# Mutational analysis of a nanobody designed against a PDZ domain of tight junction protein 1

The target was a PDZ domain of human tight junction protein 1.

Target sequence: SMKLVKFRKGDSVGLRLAGGNDVGIFVAGVLEDSPAAKEGLEEGDQILRVNNVDFTNIIREEAVLFLLDLPKGEEVTILAQK

Starting nanobody, numbered sequentially rather than by an antibody scheme: QVQLVESGGGVVQPGRSLRLSCAASGFWFSPIKMGWYRQAPGKQRELVASISSSGGYTNYADSVKGRFTISRDNSKNTMYLQMNSLKPEDTAVYYCARRGVDVDDVGKTTYYWGQGTQVTVSS

Backbone model:
Amino acid sequence: SMKLVKFRKGDSVGLRLAGGNDVGIFVAGVLEDSPAAKEGLEEGDQILRVNNVDFTNIIREEAVLFLLDLPKGEEVTILAQK
Amino acid sequence: QVQLVESGGGVVQPGRSLRLSCAASGFWFSPIKMGWYRQAPGKQRELVASISSSGGYTNYADSVKGRFTISRDNSKNTMYLQMNSLKPEDTAVYYCARRGVDVDDVGKTTYYWGQGTQVTVSS
């Protein structure tokens, strides 16, 4: 039930996050018609990895900062689990 | 607790070089974008350089491009600033920084700062 999603970052990655602090990082929302949505990322999916960063042991503030600070145009690869 | 500790500042003659280090602790350093800022007396704190989590993307203030190089070593939780061809106008307190974010109000930007290290360029 794993998904590998790839897209280029626009002004944002188009995701809202939940979790952190030992429970994992989960998708709380996906911007409608975003590249993330078109590639099949859905609310409730657990994010396991973004590019080379392990999201299973990250606190939510750090996860949010990482996604916010990715350069526009960078390829984003997300490993997620339904 | 986020801690950032700068070192490597000093007094040097114009045209010389200094290398600053920032030791980070209390957070997972590798995924976090980092930056160097500076503040001259009577002036606002300004961005000098920033570096992405991987080190693959950097940005520099126009006044330092070609002279300063930012880098990081994620295995040592350390960021660096190599400052070449120093000028009197580079005189300032240099600060290591990372951004904070209120996850409930993402538009509110805050920063975690180090104590700063003085760089003085004078003849």

All structures and changes in binding were computed by a model that predicts and assesses the interface, and none was measured.

## The CDR3 and CDR1 loops

The first candidate carried R99K in CDR3 and gave a predicted loss against the starting design, the initial baseline. Lysine kept the positive charge but lacked arginine's branched guanidinium group. Neither nanobody could be placed reliably on the target, so no contact explained the difference.

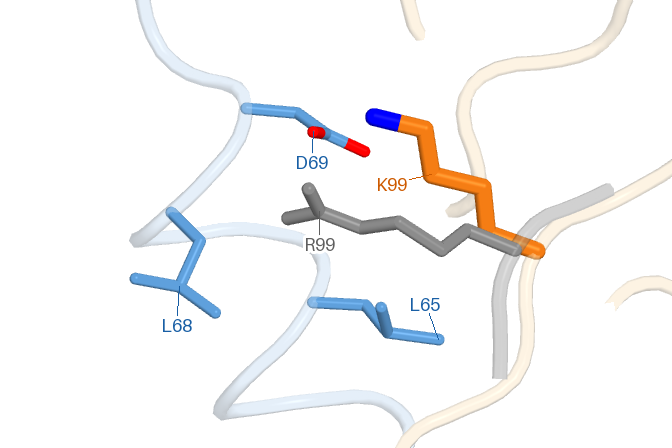
R99K is shown with the old side chain in gray, the new one in orange, and target Leu65, Leu68 and Asp69 in blue. These views use one predicted model apiece and draw its polar contacts as dashes; a bond that most other predictions lack is treated as absent in the text.

R99Y, at the same position, was predicted to be harmful. An aromatic ring replaced the charge, but the binding geometry remained uncertain, and Arg99 stayed in the baseline.

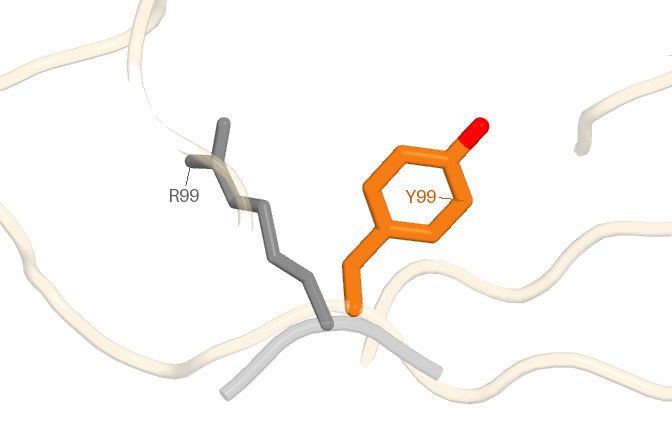
R99Y is shown with the old binder laid onto the new pose and no target residue near enough to draw.

With F27R in CDR1, the nanobody was less likely to bind, by the model. This exchange of a hydrophobic ring for a charged side chain again produced no dependable complex to interpret, and it was set aside.

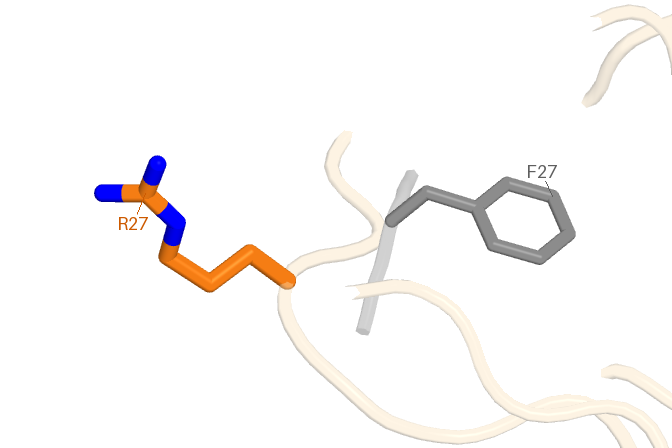
F27R is shown with the old binder superposed on the new pose, where no target residue lies within drawing range.

P31L, also in CDR1, brought a large predicted gain and became the baseline. The previously unplaced nanobody now adopted a defined position, with its Leu31 against target Val53, Ile58 and Phe66. Leucine probably covered this hydrophobic patch better than the compact proline ring could. Removing proline may also have relaxed a constraint on the loop's backbone.

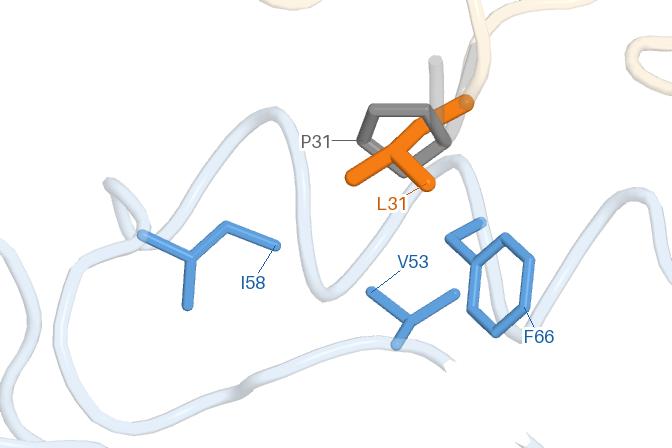
P31L is shown with target Val53, Ile58 and Phe66.

The next candidate combined I32H in CDR1 with V103D in CDR3 and was computed to be strongly unfavorable. In the baseline, binder Ile32 lay against target Glu62 and Leu65, while binder Val103 made a backbone hydrogen bond to target Arg60. The mutant had no reliable placement and was dropped. Histidine may have been too polar for the surface at Leu65, or aspartate may have been repelled by the target's nearby glutamates.

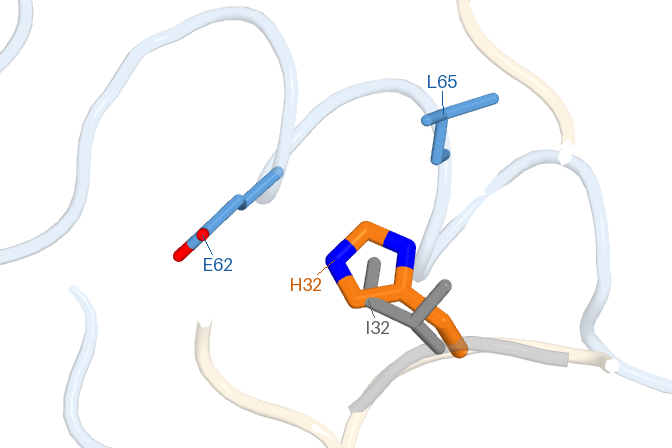
I32H is shown with target Glu62 and Leu65.

## The target helix and its flanking loops

Pairing R99K with V101A in CDR3 led to a large predicted loss. Binder Arg99 had rested on target Leu65 and formed a salt bridge with Asp69. Binder Val101 had contacted target Glu61, Val64 and Leu65, with a backbone hydrogen bond to Glu61. After the mutations, the model could no longer position the nanobody with confidence. Alanine plausibly covered too little of the helix, and lysine may have met Asp69 less well, but their effects could not be separated.

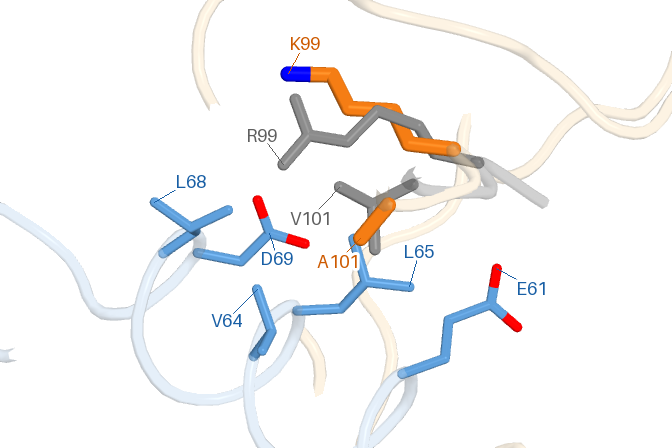
V101A and R99K are shown with target Glu61, Val64, Leu65, Leu68 and Asp69.

The single CDR3 mutation R98Y was predicted to be very harmful. Binder Arg98 had formed a salt bridge with target Glu61, and no well-defined complex remained once neutral tyrosine took its place. Because nothing else had changed, the result suggested that this charge pair helped hold CDR3 on the helix, although the ring might also have fitted poorly. Arg98 was retained.

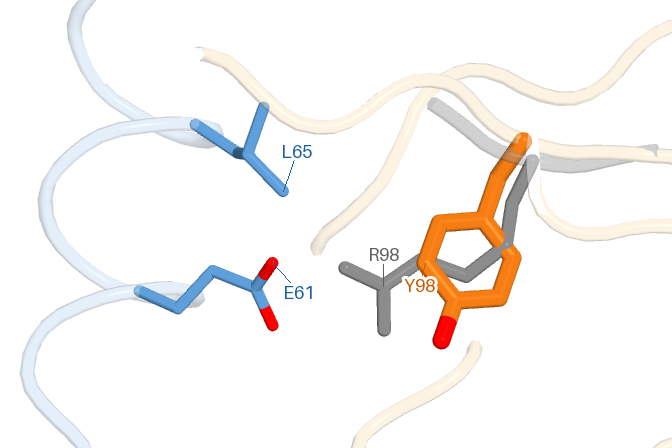
R98Y is shown laid onto the earlier design's pose, with target Glu61 and Leu65.

Y57M in CDR2 left predicted binding about the same. Both tyrosine and methionine lay against Pro71, in the target loop after the helix. That contact apparently needed only a nonpolar surface, which either side chain could supply. The baseline kept Tyr57.

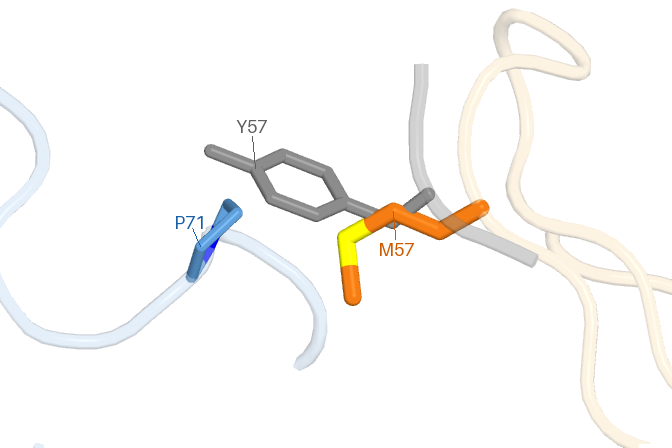
Y57M is shown with target Pro71.

A candidate bearing W28I in CDR1 and V101N in CDR3 was far less likely to bind, by the model. Binder Trp28 had contacted target Ile58 and made a backbone hydrogen bond to Glu62, while binder Val101 had sat on target Glu61, Val64 and Leu65. The mutant's position was unresolved, and it was discarded. Isoleucine offered less surface than tryptophan, and asparagine brought a polar amide to a largely hydrophobic site, so either could have been responsible.

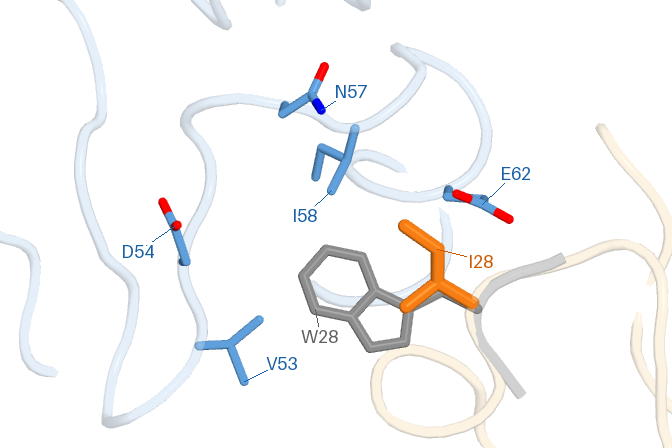
W28I is shown with target Val53, Asp54, Asn57, Ile58 and Glu62.

R98N and R99Y together were computed to be highly unfavorable. They removed the CDR3 arginines that had paired with target Glu61 and Asp69, and the nanobody lost its defined placement. The outcome was consistent with a need for positive charge opposite this acidic helix. The baseline still differed from the start only by P31L.

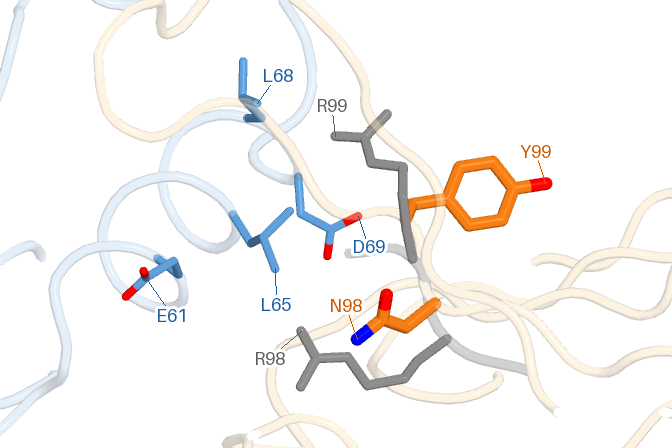
R99Y and R98N are shown with target Glu61, Leu65, Leu68 and Asp69.

## The surfaces around target Phe66 and Glu61

S53Y in CDR2, combined with T110Y in CDR3, gave a predicted gain, and both mutations entered the baseline. Neither original residue had made a consistent contact. Binder Tyr53 now lay on target Phe66 and Leu70 and formed a hydrogen bond with Glu74, while binder Tyr110 formed one with target Glu61. Binder Arg99, meanwhile, lost its contact with target Leu65. The tyrosines seemed to span gaps that serine and threonine were too short to cross, although neither could be credited alone.

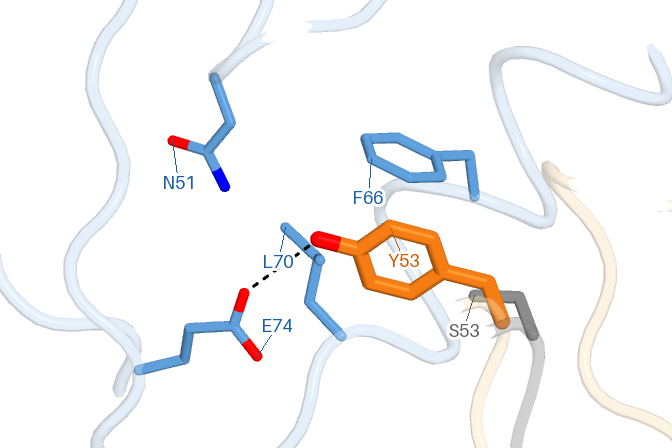
S53Y is shown with target Asn51, Phe66, Leu70 and Glu74.

The reversion Y53S, together with V103L in CDR3, was predicted to be harmful and was not kept. Serine gave up the tyrosine's contacts with target Phe66, Leu70 and Glu74, whereas binder Leu103 lay against target Arg60 and Glu61, as valine did in this baseline. The missing tyrosine was therefore the likelier cause, though a cost from the larger leucine could not be excluded.

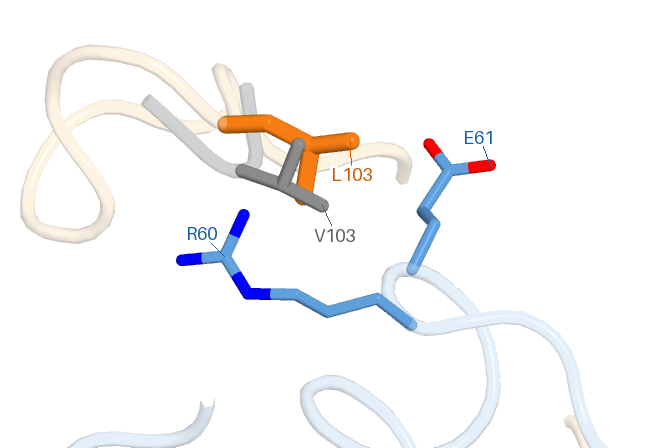
V103L is shown with target Arg60 and Glu61.

L31I in CDR1 was computed to be favorable and was carried forward. Isoleucine touched the same target residues as leucine, namely Val53, Ile58 and Phe66, and binder Trp28 gained a contact with target Val53. Since the two side chains are isomers, the benefit probably came from shape. Branching closer to the backbone may have let the loop settle more closely over the patch.

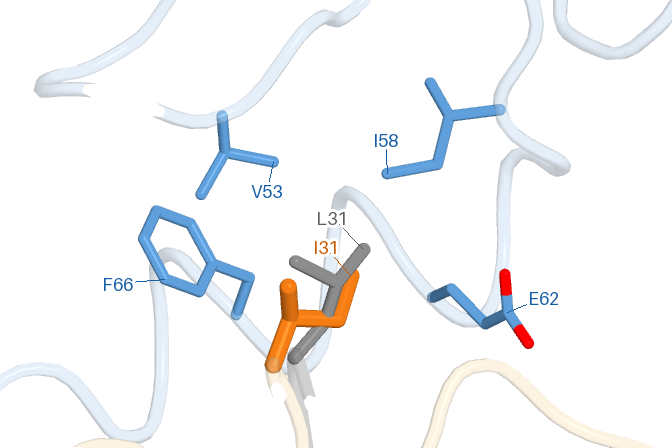
L31I is shown with target Val53, Ile58, Glu62 and Phe66.

## CDR2 at target Pro71 and CDR3 along the helix

Introducing S52D in CDR2 and Y112P in CDR3 caused a large predicted loss, and both were rejected. Binder Ser52 had only grazed target Pro71; aspartate made fuller contact but put a negative charge near target Glu74. Binder Tyr112 had lightly touched target Glu61, whereas proline made no lasting contact, and binder Val101 also lost its packing against Glu61. Charge repulsion and a distortion of CDR3 by proline were both plausible causes.

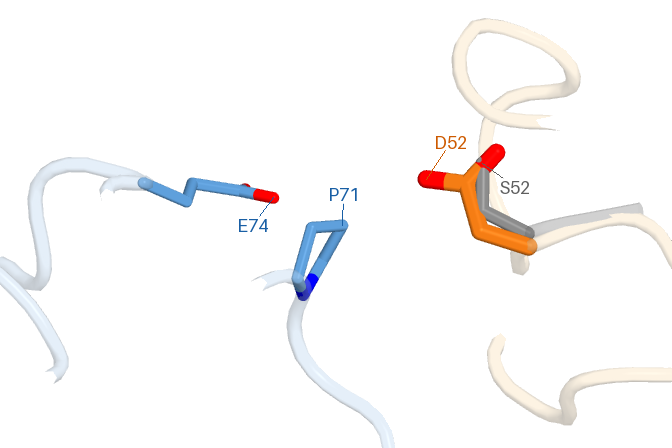
S52D is shown with target Pro71 and Glu74.

With R98N and R99S, the nanobody was much less likely to bind, by the model. The baseline's salt bridges to target Glu61 and Asp69 were gone, and no trustworthy complex emerged. Small polar side chains presumably lacked both the charge and the reach to replace the arginines, which remained in the baseline.

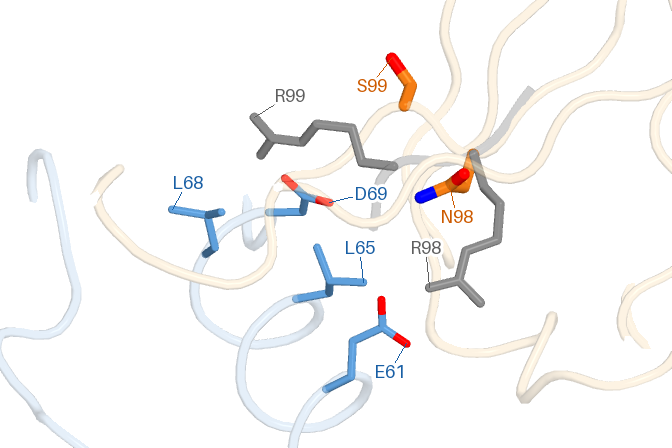
R99S and R98N are shown laid onto the earlier design's pose, with target Glu61, Leu65, Leu68 and Asp69.

S52L was predicted to be harmless but of no clear benefit, so serine was kept. Where serine had brushed target Pro71, leucine rested on both Asp69 and Pro71. Binder Tyr57 gained a hydrogen bond to target Glu74, while binder Tyr53 lost its contact with target Leu70, and these changes may have cancelled. The tolerance of leucine suggested that bulk at position 52 was not the difficulty in the candidate containing S52D.

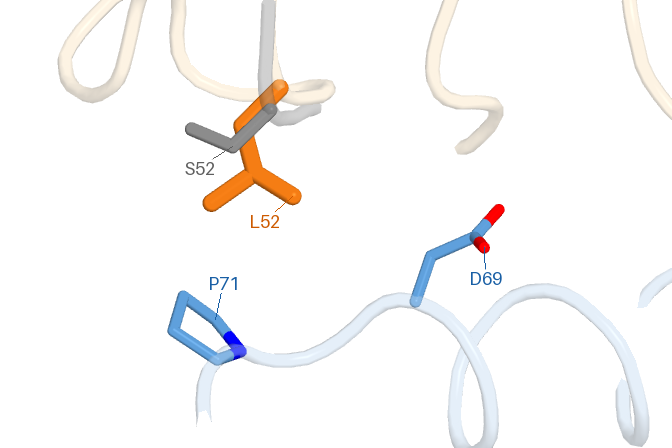
S52L is shown with target Asp69 and Pro71.

The CDR3 mutations G100W and V101W were together computed to be strongly unfavorable and were not adopted. Binder Trp100 made only marginal contact with target Glu61 and Leu65, as glycine had. Binder Trp101 still reached target Val64 and Leu65 but lost valine's packing and backbone hydrogen bond with Glu61. Binder Ile32 also lost contact with target Leu65, and binder Val103 with target Arg60 and Glu61. The two large rings probably reshaped CDR3 or held it away from the helix.

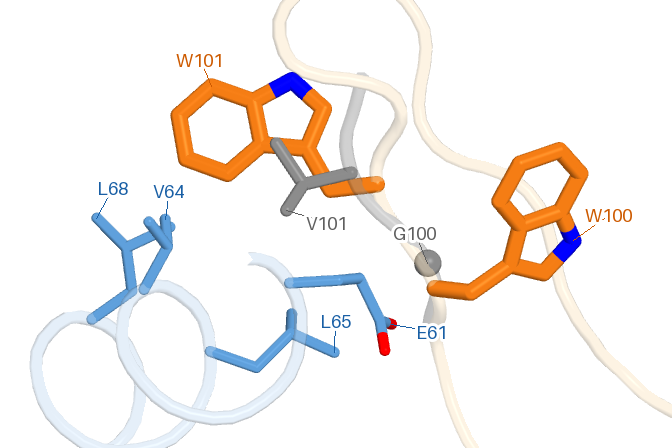
V101W and G100W are shown with target Glu61, Val64, Leu65 and Leu68.

## The interface as a whole

The best design was the baseline established by L31I, which differed from the start by P31I, S53Y and T110Y. It showed a large predicted gain over the starting nanobody, and its interface was modelled with confidence.

Final sequence: QVQLVESGGGVVQPGRSLRLSCAASGFWFSIIKMGWYRQAPGKQRELVASISYSGGYTNYADSVKGRFTISRDNSKNTMYLQMNSLKPEDTAVYYCARRGVDVDDVGKTYYYWGQGTQVTVSS

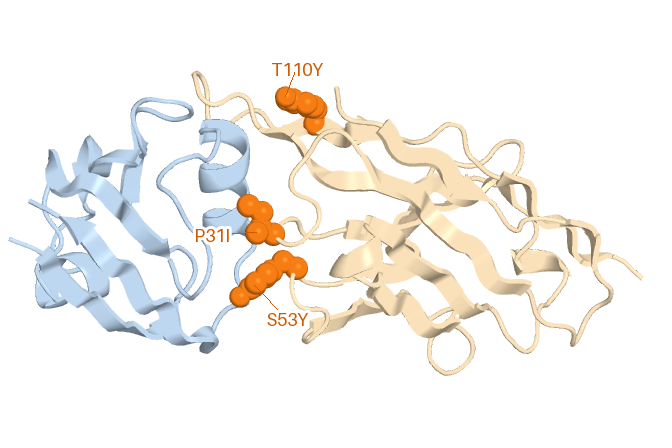
The final complex is shown with the target in pale blue, the binder in pale orange, and the side chains that differ from the start as orange spheres.

The predictions favored a binder that covered the target's hydrophobic surface and complemented the acidic residues around it. In CDR1, this meant a branched aliphatic residue at position 31, preferably isoleucine, on target Val53, Ile58 and Phe66, flanked by binder Trp28 and Ile32. In CDR3, it meant arginines at 98 and 99 opposite target Glu61 and Asp69, with compact valines at 101 and 103 along the helix. Tyrosines at binder positions 53 and 110, favored as a pair, added hydrogen bonds to target Glu74 and Glu61. Binder positions 52 and 57 were more permissive, tolerating leucine and methionine respectively.

The predictions disfavored proline at 31 and the replacement of either arginine, even by lysine at 99. On the less certain evidence of paired mutations, they also argued against acidic residues at 52 and 103, histidine at 32, isoleucine at 28, proline at 112, tryptophan at 100, and a smaller, polar or much bulkier side chain at 101.